The target was Gp65 from Ormenosvirus, or possibly one domain of it. The site was a mostly helical surface that mixed nonpolar and charged side chains, and the binder was a nanobody of 112 residues.

Target sequence: MISQRAQVQSIDAQIRQLKKAIKHSETIEGANLYKLEEVHFMKRSLRTALETRQQIRQIQNGGFGYNV

Starting nanobody: EVQLVESGGGLVQAGGSLRLSCVASGITIELNFIAWYRQPPGNERDWVATIFNDETKYADSVKGRFTVSRDNAKNTLYLQMNSLEPEDTATYYCWDAFNRIWGQGTLVTVSS

Here is the predicted structure of the unmutated complex.
């Protein structure tokens, strides 16, 4: 139903928002807003989103597996 | 504009249960990094639970007693609190980490 281009655009938006929130958590102001546990969850979520985007891009570029 | 409105707080006996709601407008809860925080009287605001992409994480102090759920059709986040203890007494807040928006809070008082 959703195209691979639309999936990449959606995951890109999530990655941007996660990076922005993580960067803010490292400022003095953000350190008062985010607990360490939430920051750890954001960082793990970012790692997962990056891996997912890479998998989607490999499908777009190679079709079946990595042989094209 | 983004708004988060909490409700469902009240007075409850120790061992009891309570369900909080966080209704969002101006954002889609499903697409955001949404958390419950609480602030005990005279103390700092403390993290309770967060949901993102259907994955939920909980503070150790509430694991097994509290459950977060989401109703996407109502754009509402829930916090089911069971086996409540007096130390759970706090104002509970909904927080959107992406937009950096807090709700106004709902007070939960657990009597012994």
């Amino acid at each position: 139903m959703i195209s691979q281009r639309a999936q990449v655009q959606s995951i890109d938006a999530q990655i941007r928002q996660l990076k922005k929130a993580i960067k803010h958590s490292e400022t003095i102001e953000g350190a008062n807003l985010y607990k360490l546990e939430e920051v750890h969850f954001m960082k793990r979520s970012l790692r997962t989103a990056l891996e997912t985007r890479q998998q989607i891009r490999q499908i777009q570029n190679g079709g079946f597996g990595y042989n094209v | 504009e983004v708004q988060l409105v909490e409700s469902g707080g009240g007075l409850v006996q120790a061992g009891g249960s309570l369900r909080l709601s966080c209704v969002a407008s101006g954002i889609t809860i499903e697409l955001n990094f949404i958390a419950w925080y609480r602030q005990p009287p005279g103390n700092e605001r403390d993290w309770v639970a967060t949901i993102f992409n259907d994955e939920t994480k909980y503070a150790d102090s509430v694991k097994g007693r509290f459950t977060v759920s989401r109703d996407n059709a109502k754009n509402t986040l829930y916090l089911q609190m069971n086996s409540l203890e007096p130390e759970d007494t706090a104002t509970y807040y909904c927080w959107d980490a992406f937009n950096r928006i807090w709700g106004q809070g709902t007070l939960v008082t657990v009597s012994s």

The site ran from Q14 to H24 and from L33 to S45 of the target, with Y34 and K35 in a loop. Numbering is sequential along each chain and follows no antibody scheme. Nothing was measured: all structures were computed, and every statement about binding rests on a prediction for the interface. A script chose the substitutions, each time in the running best.

In trial 1, A35L in CDR1 was predicted to be strongly detrimental to binding. A35 had only grazed the target's E38, and the leucine variant could not be placed reliably on the target. The larger side chain may have been hard to accommodate in this version of the interface.

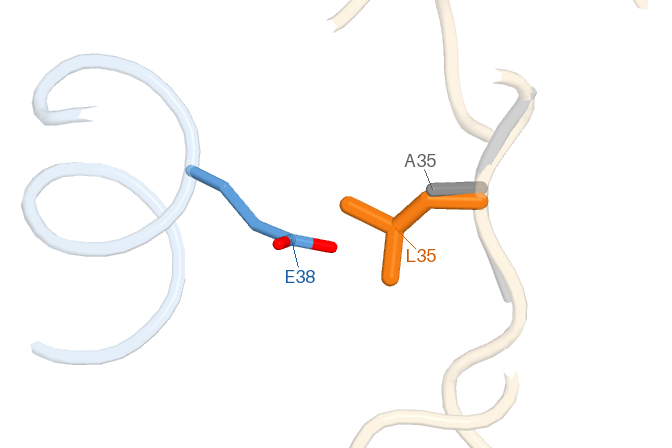
A35L beside the target's E38, laid onto the earlier pose, with the old side chain gray, the new one orange and target residues blue. These views use one predicted model apiece and draw its polar contacts as dashes; the discussion ignores those that don't recur across predictions.

Trial 2 combined F33Y, I51L, F52V and E55Q, and produced much looser predicted binding than the running best. F33 in CDR1 and F52 in CDR2 had both rested against the target's L18 and F41, E55 had formed a salt bridge with its R44, and I51 had made no stable contact. No dependable pose emerged, and the loss could not be assigned to one substitution.

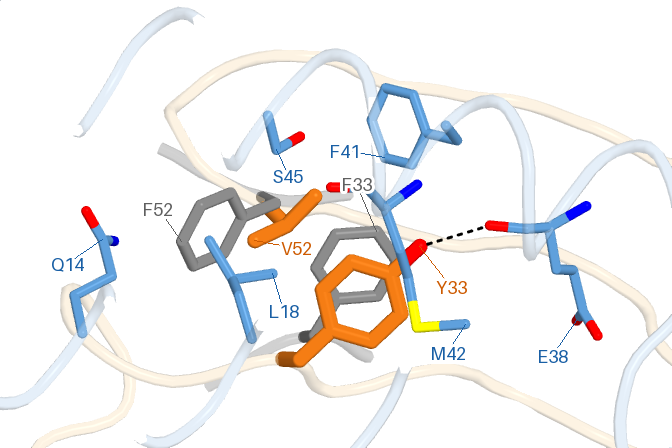
F33Y and F52V with the target's Q14, L18, E38, F41, M42 and S45.

With F52I alone, in trial 3, the binder likely ranked far below the running best. The phenyl ring had lain across the target's Q14, L18, F41 and S45, whereas isoleucine left the binding mode uncertain. Hydrophobicity alone seemed insufficient here, perhaps because a shorter, branched side chain cannot cover the same surface.

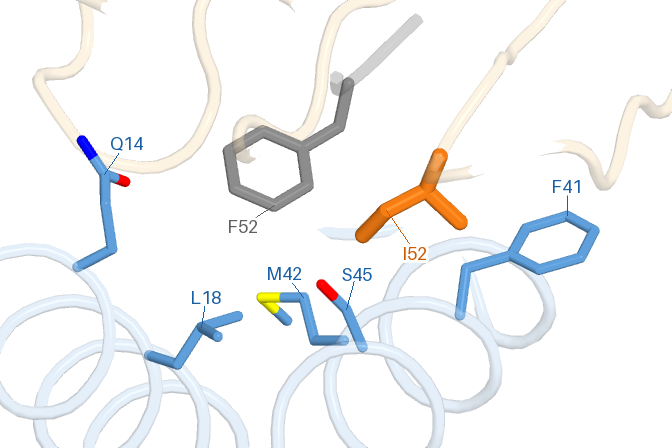
F52I with the target's Q14, L18, F41, M42 and S45.

In trial 4, F33K, K57Q, A97M and R100W together were predicted to be very harmful to binding. They altered all three CDRs, including residues that had touched the target's F41 (F33 and K57), Y34 (A97) and H24 (R100). Placing lysine on a largely nonpolar patch was one plausible cost, but no trustworthy complex was available to examine.

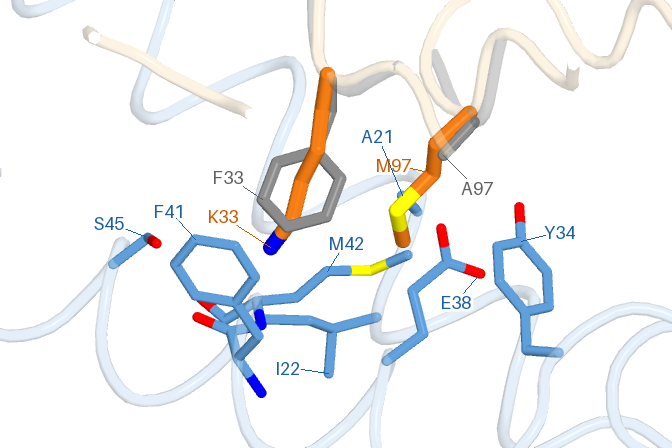
F33K and A97M, laid onto the earlier pose, near the target's Y34, E38, F41 and M42.

Trial 5, A97N in CDR3, gave much looser computed binding than the running best. A97 had hydrogen-bonded to the target's Y34 through its backbone, and the variant had no convincing placement. Asparagine has the same backbone atoms, so its added bulk or polarity was the likelier problem.

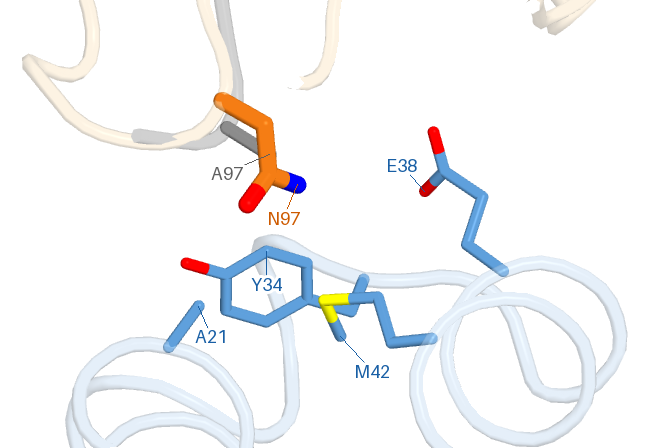
A97N with the target's A21, Y34, E38 and M42.

With F33G, T50D, A97T and F98M, the binder of trial 6 likely fell far below the running best. Two aromatic rings were removed, including that of F98 against the target's Q17 and L18, and a charge replaced T50 beside its F41. The pose became unreliable, and any of the four could have contributed.

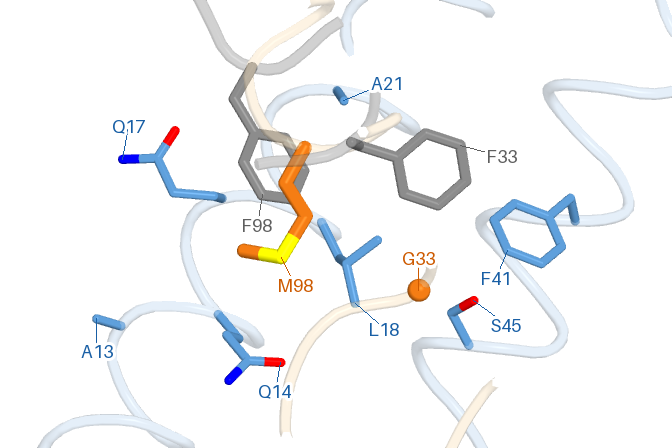
F98M and F33G near the target's Q17, L18, A21 and F41.

In trial 7, F33M was predicted to be roughly neutral for binding. Phenylalanine had touched the target's L18, E38, F41 and M42, while methionine kept only M42, and the binder's Y37 stopped packing against the target's K35. The reduced contacts did not explain the tie, though it suggested that a flexible nonpolar side chain could serve here. F33 was retained.

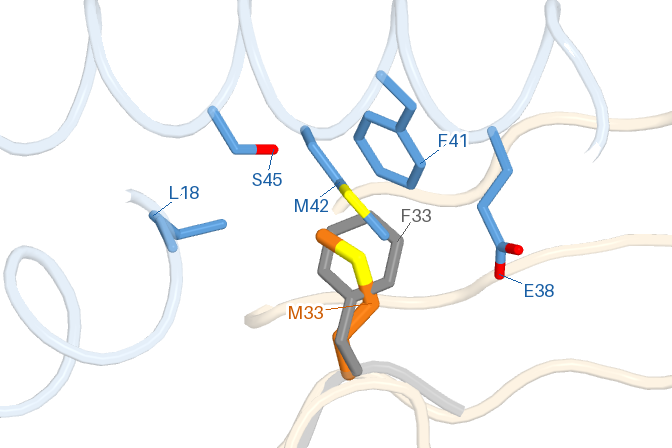
F33M with the target's L18, E38, F41, M42 and S45.

F98I in CDR3, tested in trial 8, produced far weaker predicted binding than the running best. F98 had leaned on the target's Q17 and L18, and with isoleucine the complex could not be modelled with confidence. A flat ring probably suited this helix face better than a branched chain.

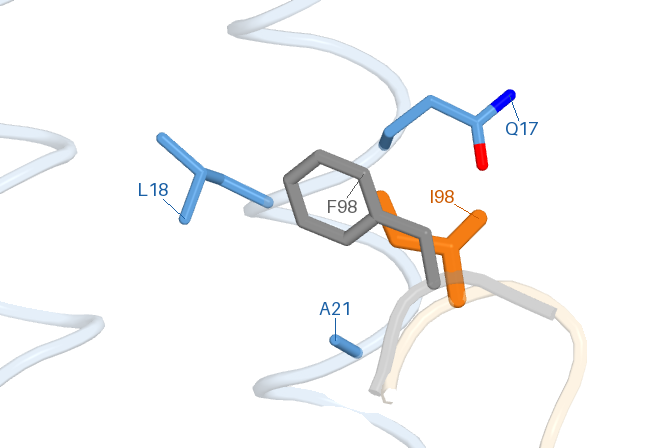
F98I with the target's Q17, L18 and A21.

With N53G, K57L, A97L and F98T, in trial 9, the binder likely ranked below the running best. The set removed the side chain of N53, which had hydrogen-bonded to the target's Q14, replaced K57 next to its F41, enlarged A97 and took away the F98 ring. The placement was again uncertain, and the individual effects were inseparable.

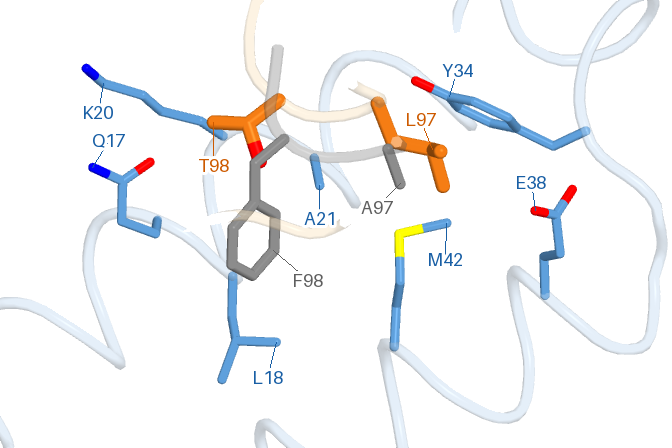
A97L and F98T near the target's Q17, L18, A21 and Y34.

In trial 10, N32Q, F52Y, K57R and N99K were together predicted to benefit binding. Y52 kept the ring contacts with the target's L18, F41 and S45 and added a hydrogen bond to its Q14. R57, like the lysine before it, lay against the target's F41 and near the like charge of R44, while positions 32 and 99 still made no lasting contact. The binder's Y37 gained a hydrogen bond to the target's L33 backbone and lost its packing on K35. The Y52 bond was a plausible contributor, but was never tested alone. All four substitutions were carried forward.

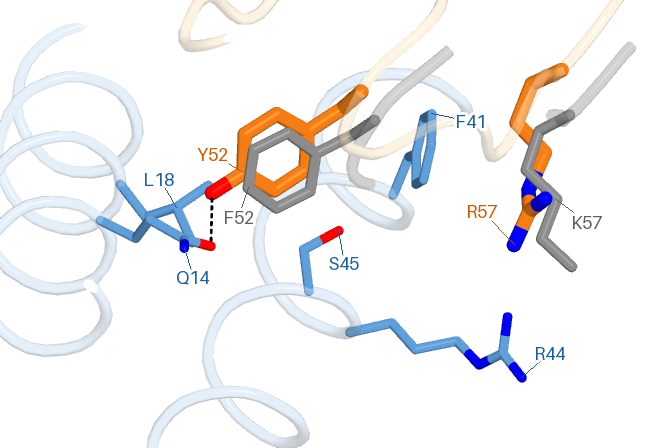
F52Y and K57R with the target's Q14, L18, F41, R44 and S45.

Trial 11, E55Y in CDR2, led to much looser modelled binding than the new running best. E55 had touched the target's F41 and paired with its R44, and tyrosine yielded no credible pose. Losing the negative charge probably mattered, especially with the binder's positive R57 also close to R44.

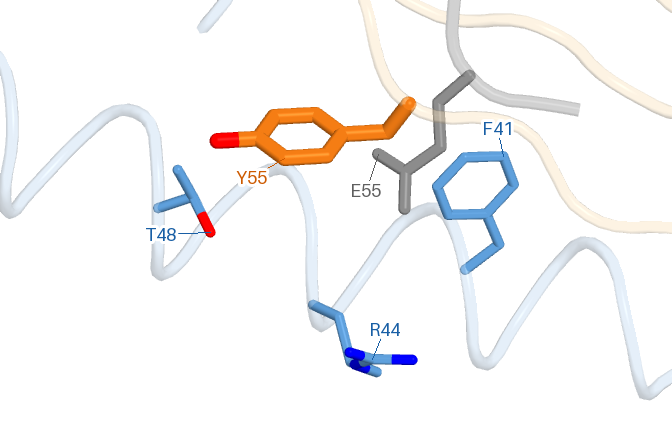
E55Y with the target's F41, R44 and T48.

With R100Y in CDR3, the binder of trial 12 likely ranked far above the running best. Arginine had by then only packed against the target's H24. Tyrosine lay against both K20 and H24 and hydrogen-bonded to the K20 backbone, suggesting that a ring with a polar tip suited this spot better than a positive charge near a lysine. Elsewhere the binder's Y37 gained packing on the target's L33, and W47 and W95 gained hydrogen bonds to its E38 and Y34. Contacts of F33 with the target's E38 and of F98 with its A21 were lost. Y100 was kept.

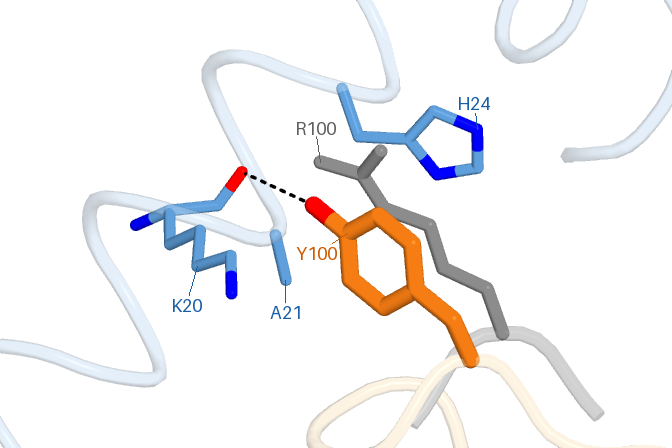
R100Y with the target's K20, A21 and H24.

In trial 13, Y100G was predicted to be highly detrimental to binding. Glycine made no sustained contact where tyrosine had engaged the target's K20 and H24. The binder's Y37 and W95 also lost their packing on the target's L33, and W95 its hydrogen bond to Y34, so the tyrosine may have helped to seat the neighboring interface too.

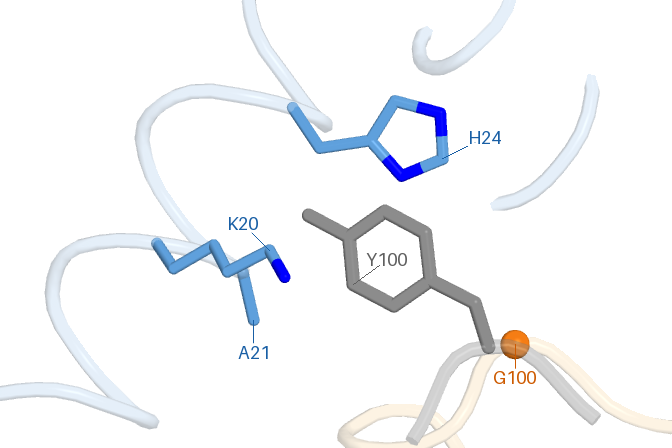
Y100G with the target's K20, A21 and H24.

Trial 14 tested A35L again, and it produced tighter predicted binding than the running best. Where alanine had merely brushed the target's E38, leucine packed against its Y34. E38 changed partners, gaining packing and a salt bridge with the binder's R57 while losing hydrogen bonds to Y37 and W47, and W47 also left the target's E37. The same substitution had fared very badly in trial 1, so its value apparently depended on the substitutions adopted since, possibly including R57. L35 was carried forward.

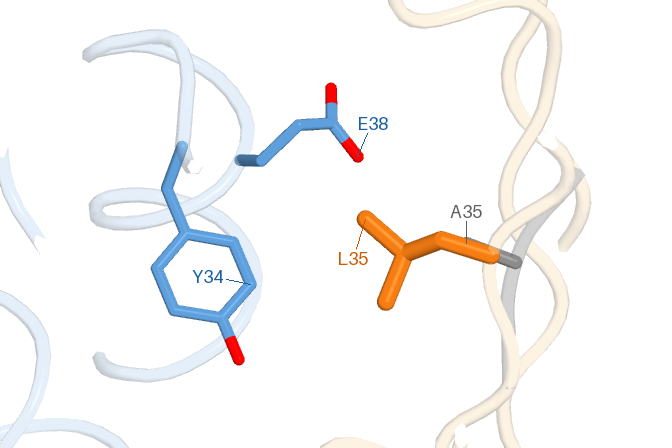
A35L with the target's Y34 and E38.

With F33D, T50V, R57H and K99R, in trial 15, the binder likely ranked far below the running best. Aspartate replaced the ring that had covered the target's L18, F41 and M42, and the side chains of T50 and R57, both polar partners of its E38, were exchanged. K99 had only skimmed the target's Q17. No reliable pose resulted, and several causes were possible.

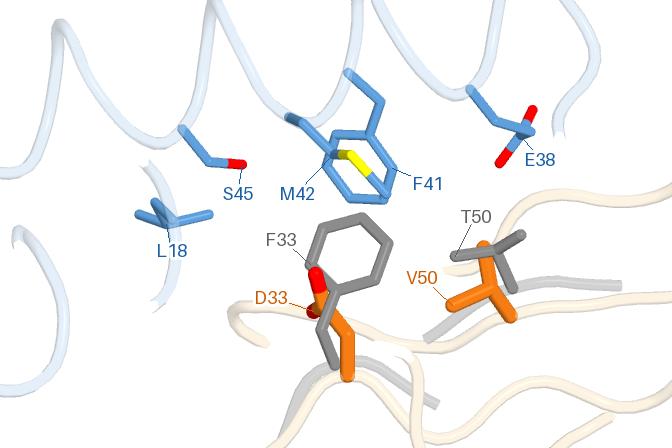
F33D and T50V, laid onto the earlier pose, with the target's L18, E38, F41, M42 and S45.

In trial 16, T50V alone was predicted to be severely detrimental to binding. T50 in CDR2 had hydrogen-bonded to the target's E38 and touched its F41, and the variant's placement was uncertain. Valine has nearly the same shape as threonine, which pointed to the missing hydroxyl as the cause.

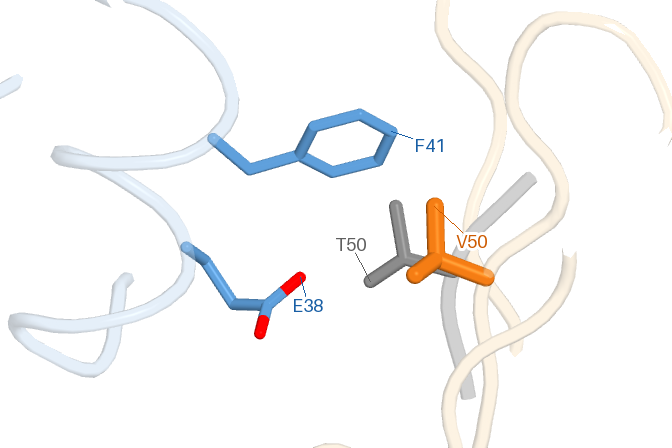
T50V, laid onto the earlier pose, with the target's E38 and F41.

Trial 17, F98Y, gave much looser predicted binding than the running best. F98 had sat against the target's Q17 and L18, and no dependable complex was found with tyrosine. The ring was preserved, so the added hydroxyl may have lacked room or a hydrogen-bond partner.

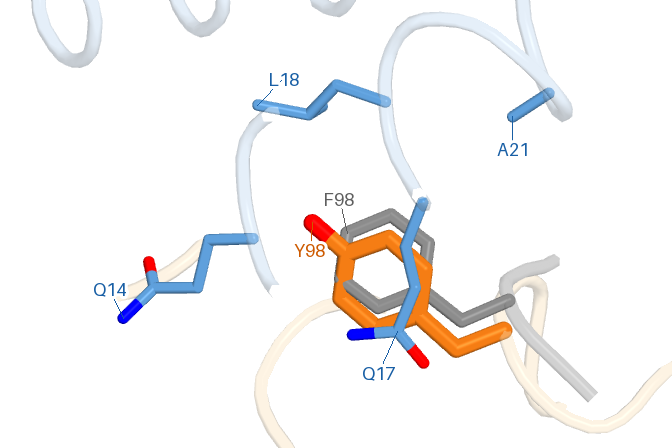
F98Y with the target's Q14, Q17, L18 and A21.

The best design overall came from trial 14 and carried N32Q, A35L, F52Y, K57R, N99K and R100Y. It was predicted to bind far better than the starting nanobody, with a confidently modelled interface.

Final nanobody: EVQLVESGGGLVQAGGSLRLSCVASGITIELQFILWYRQPPGNERDWVATIYNDETRYADSVKGRFTVSRDNAKNTLYLQMNSLEPEDTATYYCWDAFKYIWGQGTLVTVSS

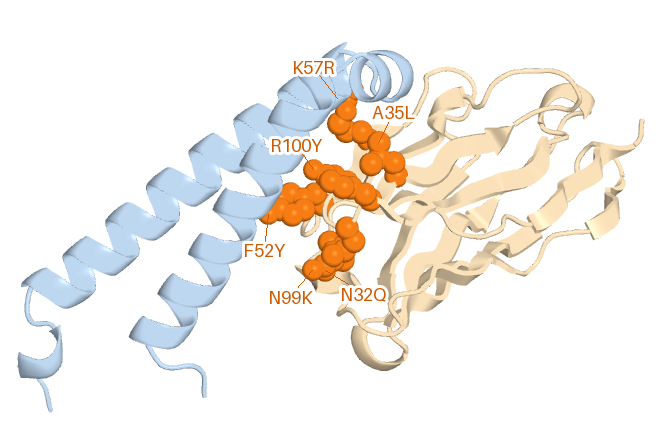
The final complex, with the target pale blue, the binder pale orange and the side chains that differ from the start as orange spheres.

Overall, the predictions favored covering the target's L18, F41 and M42 with large, mainly nonpolar side chains: phenylalanine or methionine at binder position 33, an aromatic ring at 52 and phenylalanine at 98. Tyrosine at 100, against the target's K20 and H24, gave the largest gain from a single substitution. The target's L33 and Y34 were held by the binder's Y37, W95, W102 and a small A97, with leucine at 35 helping only in the later background. The target's charged residues favored polar partners, with the T50 hydroxyl and R57 facing E38 and the acidic E55 facing R44. The predictions argued against isoleucine at 52 or 98, tyrosine at 55 or 98, asparagine at 97, valine at 50 and glycine at 100.